Sequence variants of a nanobody designed against a SnoaL-like protein

The target was a SnoaL-like domain-containing protein from Actinomycetes.

Target sequence: MSDQAAIQAVLNDSYQAWEAGDADGMVADYTEDATAVMPGSLRTGRDMIRDNMAQAFEGPLKGSSTWNKQLSFRLVGRDAAIVISESGILFPGETEVPDARKVHATWLFEKRDGRWLIAAYHNSPAQPLE

Starting nanobody sequence, numbered sequentially: EVQLLESGGGEVQPGGSLRLSCAASGFTLDNYILSWYRQAPGKQREWVSTILNERSTSYAESVKGRFTISRDNAKNTLYLQMSSLRAEDTAVYYCAKWPGYYAWLQEEGISWGQGTLVTVKP

Backbone model:
Amino acid sequence: MSDQAAIQAVLNDSYQAWEAGDADGMVADYTEDATAVMPGSLRTGRDMIRDNMAQAFEGPLKGSSTWNKQLSFRLVGRDAAIVISESGILFPGETEVPDARKVHATWLFEKRDGRWLIAAYHNSPAQPLE
Amino acid sequence: EVQLLESGGGEVQPGGSLRLSCAASGFTLDNYILSWYRQAPGKQREWVSTILNERSTSYAESVKGRFTISRDNAKNTLYLQMSSLRAEDTAVYYCAKWPGYYAWLQEEGISWGQGTLVTVKP
Repeated sequence: MSDQAAIQAVLNDSYQAWEAGDADGMVADYTEDATAVMPGSLRTGRDMIRDNMAQAFEGPLKGSSTWNKQLSFRLVGRDAAIVISESGILFPGETEVPDARKVHATWLFEKRDGRWLIAAYHNSPAQPLE
Repeated sequence: EVQLLESGGGEVQPGGSLRLSCAASGFTLDNYILSWYRQAPGKQREWVSTILNERSTSYAESVKGRFTISRDNAKNTLYLQMSSLRAEDTAVYYCAKWPGYYAWLQEEGISWGQGTLVTVKP
């Protein structure tokens, strides 16, 4: 399996866990020290990310799924990779994510013992704030 | 300035009904995820219900079947219709506007109203 295919499988597994409301599965391929940064928010560590998402899946994210479109992939040396995606949340009853709720996301991957893991997530709104 | 103003709280007997309103100003409701939360004395704020649009609503298990979230975009107002009220529904109820551009939903970006007290008599 190519590095690109292996990394896409990590993302797809995380997306499927989100749809199932499975916070443990969502972060299963994150590094223990992974970070997630979003506007006004910093999550430090896989356990913090998992706990926050478990609460959200029992609240406003209940029944949601993600929409994701990979925009780019590149290796950084042998053991790191960067994926850029356009992404958003699909709520129950939606068939598409409106442009106002899309983000551009950077996913940083680290290869450890032949296994690709998510080391960092960072996003920004895809539309100008106004 | 974004403002959310709750009203419609009050005292009610068990089994009774109330309709809460949340008037919004400084933004239009129709592009935002909107929620109701509540906070009982001495407890953490808990999620009650969320609406994105008329086809996309969700509820906490404790209120499902008894509460209905809705909105009127022409009046720029969010509603919570509460029925079959119980003593455990006593709380300050808050409306909440989520940021419109997150892929992940975070409480740090929520705009909160001031709250309206609902008291269900024992």

All structures and binding effects described here were computed, and none was measured.

(1) The first candidate introduced Y101K and Y102R into CDR3 of the starting design, the initial reference. Binder Y101 had rested against target P39, P125 and L129, while Y102 only grazed target I89 and V103. Predicted affinity fell sharply, and neither mutation was kept. No reliable binding pose emerged; two positive charges may have suited this largely nonpolar patch poorly.

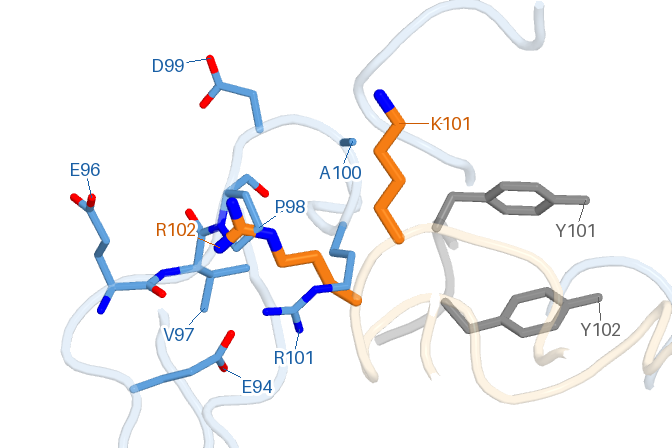
Y101K and Y102R overlaid on the reference pose near target E96, D99 and R101, with old side chains gray, new ones orange and target residues blue. Here and below, any dashes link polar atoms that lie close in one sampled model; the text counts only contacts that most of the models share.

(2) L52I was combined with Y101V. In CDR2, L52 had contacted target F91, E94 and R101, while Y101 lay against target P39, P125 and L129. The candidate outperformed the reference in silico and replaced it. I52 retained target F91, V101 met target R101 and P125, and the binder's L105 backbone gained a hydrogen bond to target R43. The smaller valine may have let CDR3 settle better, although neither mutation was tested alone.

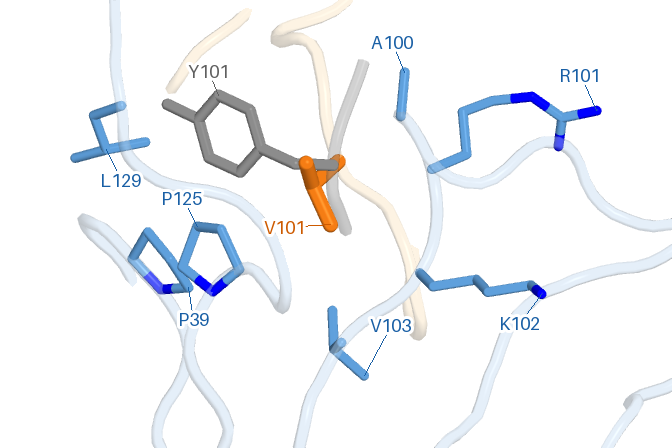
Y101V with target P39, R101, P125 and L129.

(3) T50M in CDR2 and E107D in CDR3 altered marginal contacts, with target P60 and with target R43 and Q55, respectively. The predicted effect was negative, and the reference stood. M50 reached target P60 and F91, whereas D107 made no stable contact. Binder L105 lost its hold on target R43, A56 and P60, which may have outweighed the added packing.

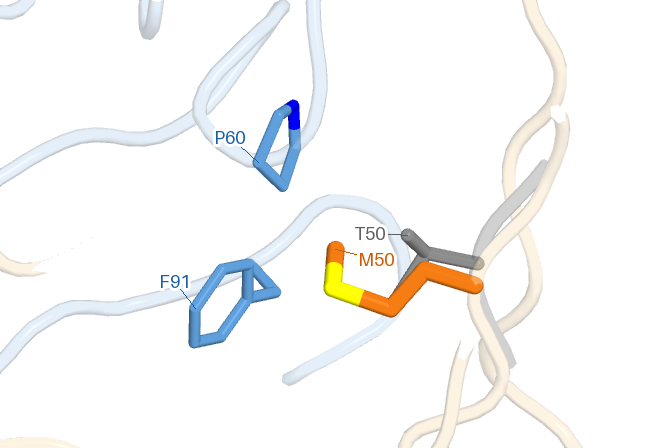
T50M with target P60 and F91.

(4) The next candidate carried W104F and E108P in CDR3. W104 had occupied a hydrophobic pocket formed by target M26, Y30, A36, M38, I49, M53 and Y121; E108 touched target S41 and formed a salt bridge with target R43. The pair was expected to reduce affinity greatly and was dropped. The complex could not be modelled with confidence. Plausibly, the smaller ring underfilled the pocket while proline removed a charge and constrained the loop.

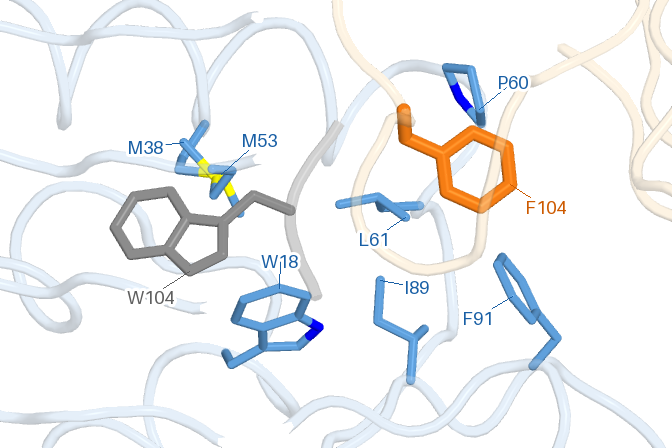
W104F overlaid on the reference pose, with target W18, M38 and M53.

(5) Q106F and E108K replaced a CDR3 glutamine lying against target M38 and the glutamate paired with target R43. This candidate was predicted to bind much more weakly and was set aside. F106 met target Q55, but K108 sat near the positive target R43. Binder K64 also approached target K62, which lost its salt bridge to binder E61, so charge repulsion probably contributed.

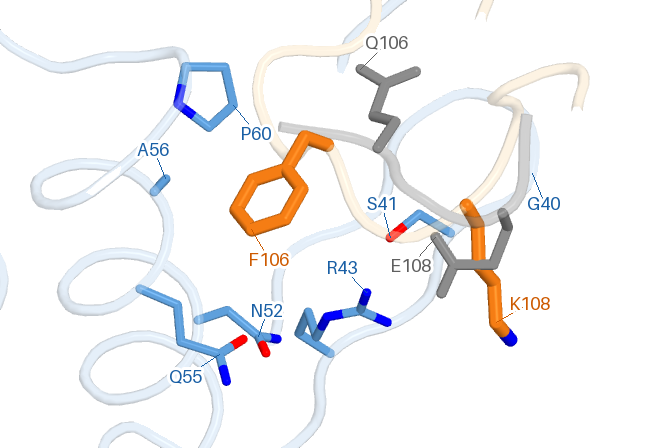
Q106F and E108K with target S41, R43 and Q55.

(6) Y102N and W104G exchanged two aromatic residues, one brushing target I89 and R101 and the other filling the target pocket. The candidate underperformed heavily in silico, leaving the reference in place. It had no dependable pose, perhaps because glycine offered no side chain to anchor CDR3.

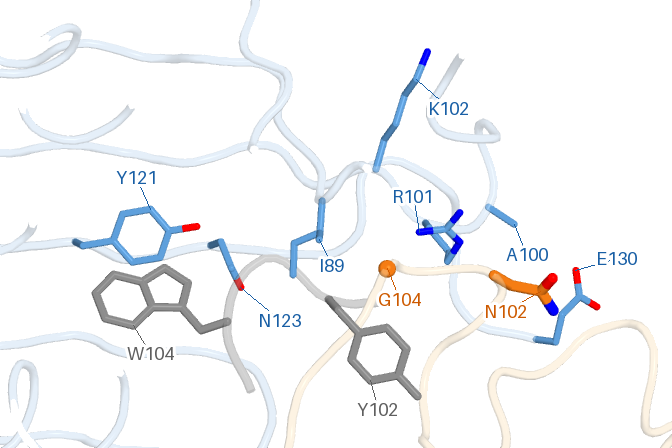
Y102N and W104G overlaid on the reference pose, with target I89, R101 and Y121.

(7) Y102W and W104Y changed the same lightly contacting tyrosine and pocket tryptophan. Predicted affinity fell, and both were discarded. W102 lay against target P39, V103 and P125. Y104 stayed in the pocket and met target W18, but missed target Y30, A36 and I49, suggesting that a smaller, more polar ring filled the site less well.

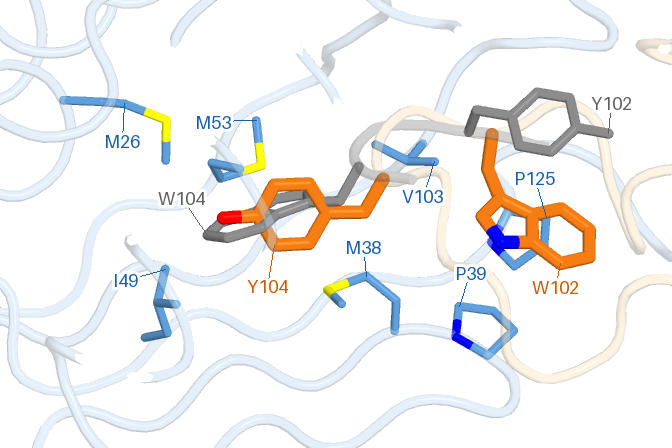
Y102W and W104Y with target M26, M38, P39, I49 and P125.

(8) The single mutation I33D changed a CDR1 residue resting on target F91. It was expected to reduce affinity and was not retained. D33 scarcely reached that ring, consistent with a short, charged side chain being a poor partner for an aromatic surface.

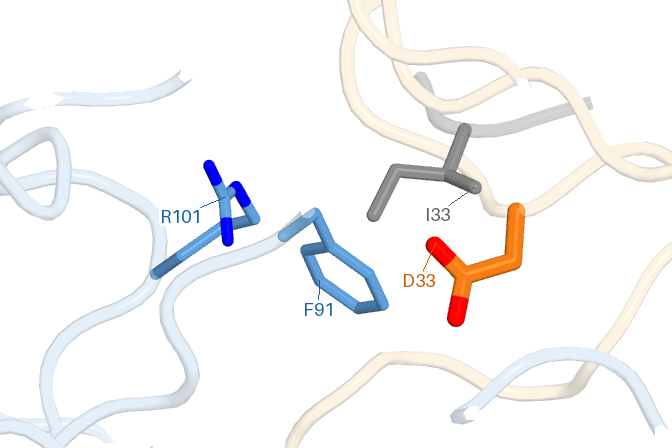
I33D with target F91 and R101.

(9) W104G was applied alone to the residue enclosed by target M26, M38, M53 and their neighbours. The predicted effect was strongly negative, so tryptophan stayed. G104 only skimmed target M38, and binder E61 lost its salt bridge to target K62. This isolated change supported an anchoring role for the large indole ring.

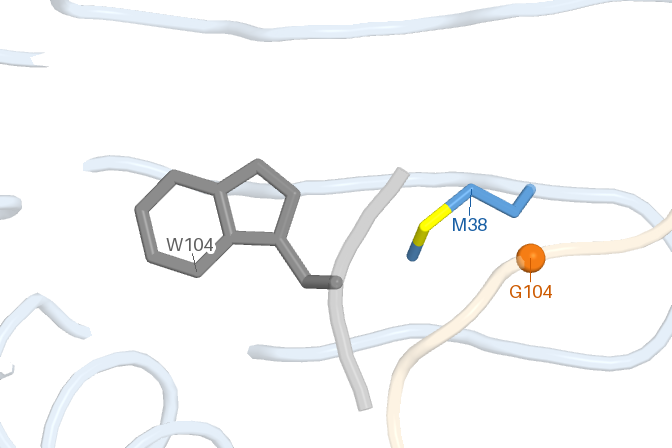
W104G near target M38, with the reference binder overlaid on the candidate's pose.

(10) P99D and L105F were paired in CDR3. P99 had no persistent target contact; L105 touched target A56, P60 and L61, and its backbone hydrogen-bonded to target R43. Predicted affinity rose, making this the reference. D99 also lacked a stable contact, F105 kept target P60 and L61, and the binder's Y102 backbone gained a hydrogen bond to target N123. Either mutation may have adjusted how the loop sat.

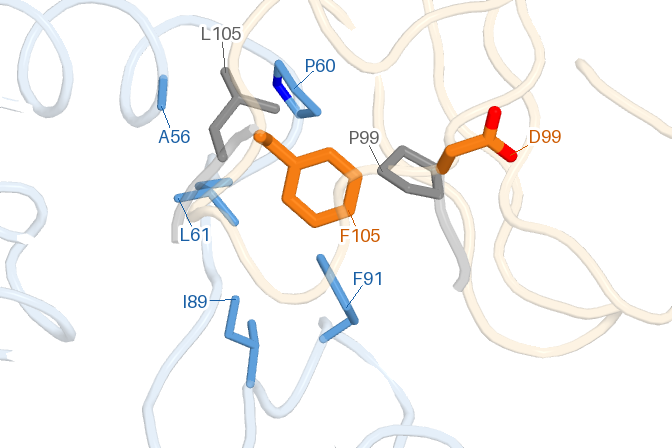
P99D and L105F with target A56, P60 and L61.

(11) R55S and S56R swapped neighbouring CDR2 residues. R55 had lightly touched target P92 and G93, and S56 had hydrogen-bonded to the target P92 backbone. The candidate underperformed in silico and was not adopted. S55 made no lasting contact, while R56 bonded to the target G93 backbone and lay along target G93 and E94. Binder E108 also regained its salt bridge with target R43, so the contacts did not clearly explain the result.

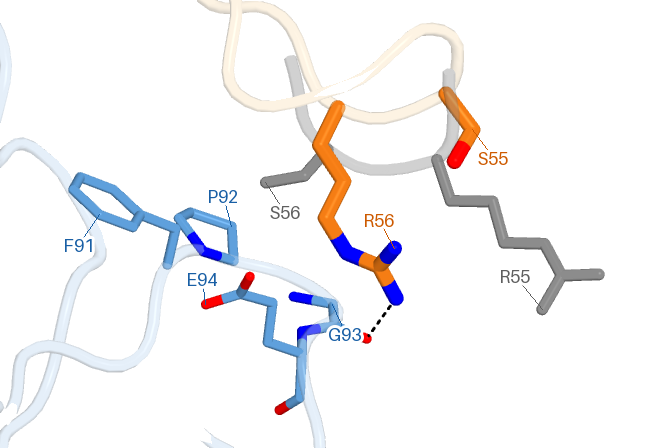
R55S and S56R with target P92, G93 and E94.

(12) T50N altered the CDR2 threonine that just reached target P60. The candidate was predicted to bind more tightly and became the reference. N50 formed a hydrogen bond to the target P60 backbone, probably because its amide reached a polar group that the shorter threonine could not.

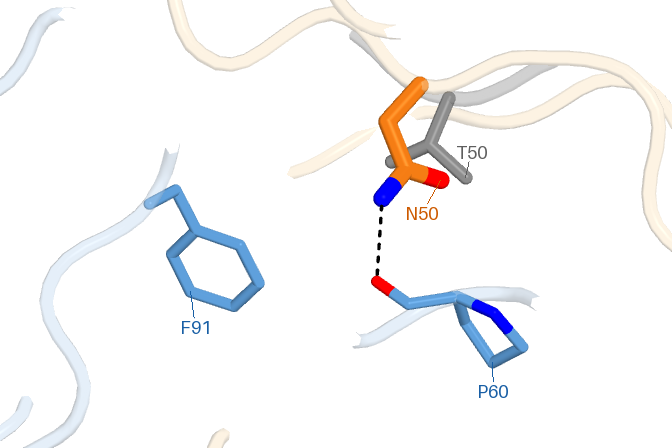
T50N with target P60 and F91.

(13) S58R and Y59N were introduced in CDR2, where S58 grazed target P92 and the Y59 backbone hydrogen-bonded to target K62. Predicted affinity fell steeply, and the reference was unchanged. R58 bonded to the backbone of target P60 and K62, N59 had no stable contact, and the pose shifted. Binder W47 and E61 both lost target K62, suggesting that arginine disturbed the contacts around this lysine.

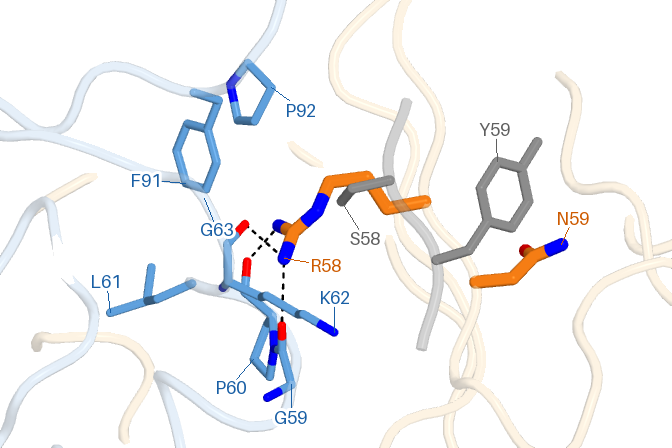
S58R and Y59N with target P60, K62 and P92.

(14) S58R, at the serine near target P92, was next combined with Y102N. In this reference, Y102 contacted target P39, V103 and P125 and bonded through its backbone to target N123. The predicted effect was strongly negative, and neither was kept. R58 engaged target K62, which lost binder W47, Y59 and E61, while N102 touched only target M38. Disruption at either site could have been responsible.

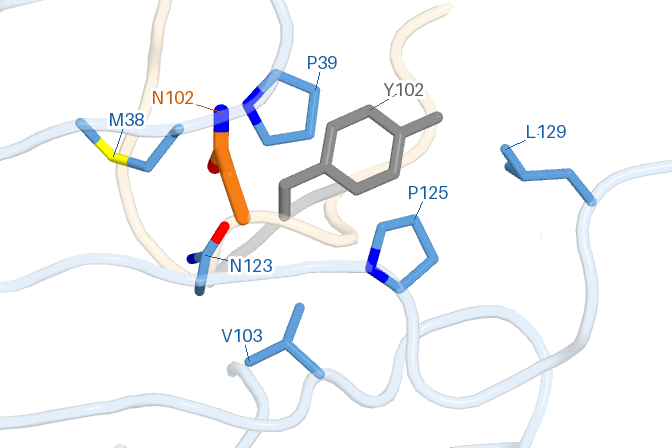
Y102N with target M38, P39, V103, N123 and P125.

(15) S56L accompanied V101Y. S56 had bonded to the target P92 backbone, and V101 now lay against target I89, F91 and R101. The candidate was predicted to bind more weakly and was dropped. L56 touched target G93 and E94 without a hydrogen bond. Y101 reached target P39, R101, P125 and L129, while binder Y102 lost target P39. The missing bond or competition between adjacent tyrosines may have accounted for this.

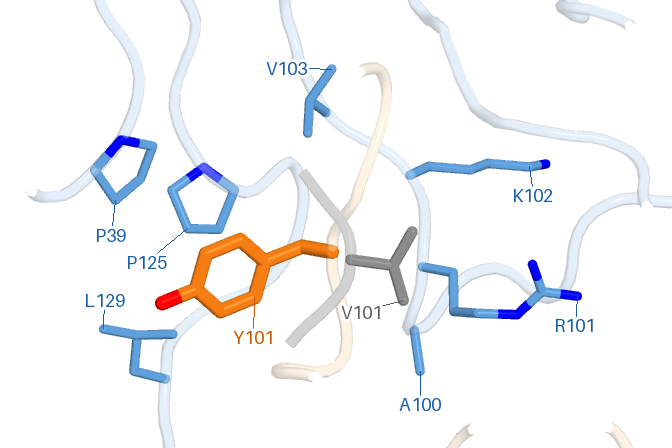
V101Y with target P39, R101, P125 and L129.

(16) N50T and Q106N changed the asparagine bonded to the target P60 backbone and the glutamine now resting on target S41. Together they were expected to reduce affinity substantially, so the reference remained. N106 hydrogen-bonded to target S41 and touched target R43, but T50 hardly reached target P60, and binder W47 and Y59 lost target K62. Given candidate 12, losing the N50 bond probably explained part of the decline.

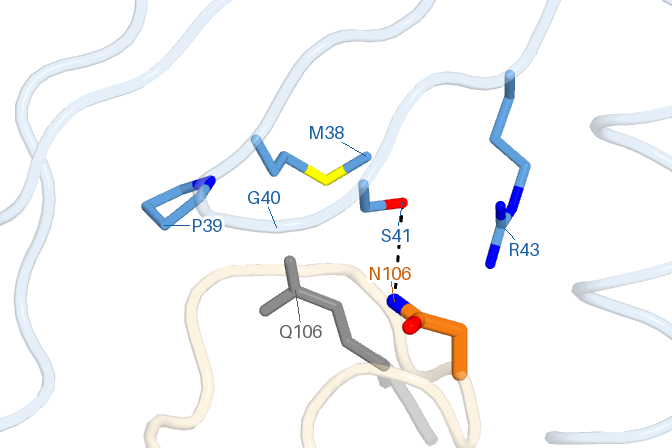
Q106N with target S41 and R43.

(17) N50L and S58T replaced the same bonded asparagine and the serine grazing target P92. The pair underperformed in silico and was not carried forward. L50 rested on target P60 and T58 on target P92. Leucine's side chain cannot form hydrogen bonds, and nonpolar contact apparently did not compensate.

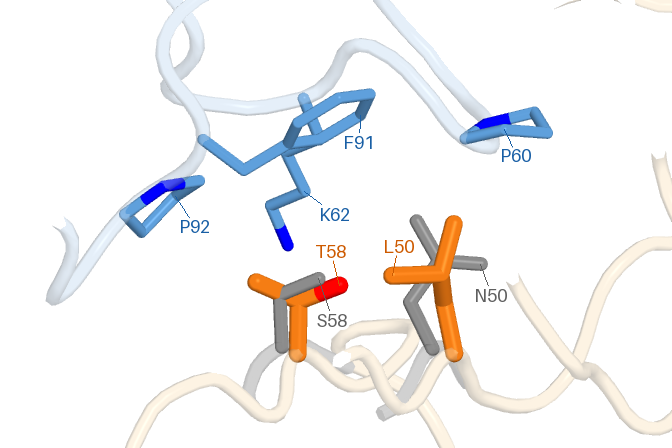
N50L and S58T with target P60 and P92.

(18) I52L was combined with F105P. In the reference, I52 contacted target F91 and E94, while F105 covered target P60 and L61 and bonded through its backbone to target R43. Predicted affinity fell markedly, and both mutations were rejected. L52 kept the same partners; P105 touched target A56, P60 and L61 but lacked the hydrogen bond. Proline, with its rigid ring and no backbone NH, was the likelier cause.

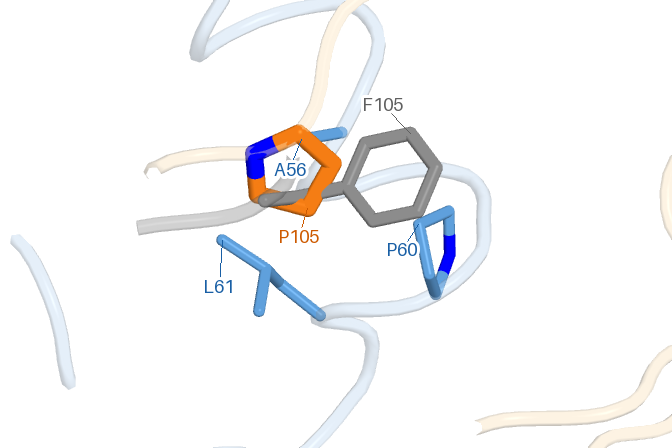
F105P with target A56, P60 and L61.

Candidate 12 was the best design overall, carrying T50N, L52I, P99D, Y101V and L105F. It was predicted to bind far more tightly than the starting design, and its interface was modelled with confidence.

Final nanobody sequence: EVQLLESGGGEVQPGGSLRLSCAASGFTLDNYILSWYRQAPGKQREWVSNIINERSTSYAESVKGRFTISRDNAKNTLYLQMSSLRAEDTAVYYCAKWDGVYAWFQEEGISWGQGTLVTVKP

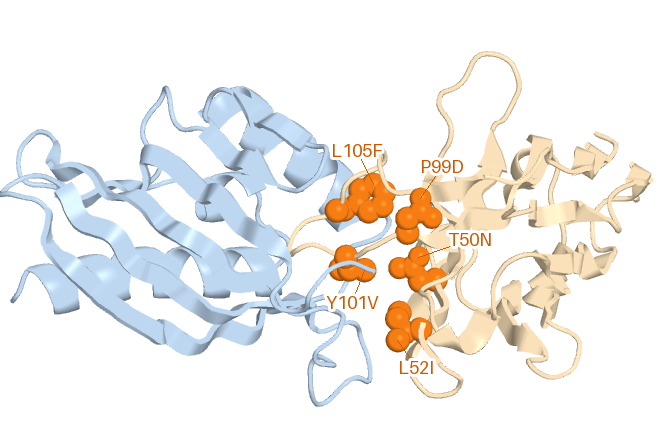
The final complex, with the target pale blue, the binder pale orange and side chains that differ from the start as orange spheres.

Against this target, the predictions favored tryptophan at binder position 104, filling the hydrophobic pocket around target M26, M38, I49, M53 and Y121. The preferred CDR3 surrounded it with nonpolar and aromatic residues: V101 against target I89 and F91, Y102 against target P39 and P125, and F105 against target P60 and L61, although these three were only varied alongside other mutations. Hydrophobic binder residues I33 and I52 suited target F91. Exposed target backbone was best met by small polar side chains, with binder N50 bonding to target P60 and binder S56 to target P92, while binder W47, Y59 and E61 held target K62.

On the binder, the predictions disfavored shrinking residue 104 or placing aspartate at 33. With the caution due to paired mutations, they also argued against nonpolar residues at 50, bulky ones at 56, proline at 105 or 108, and positive charge at 58, 101, 102 or 108.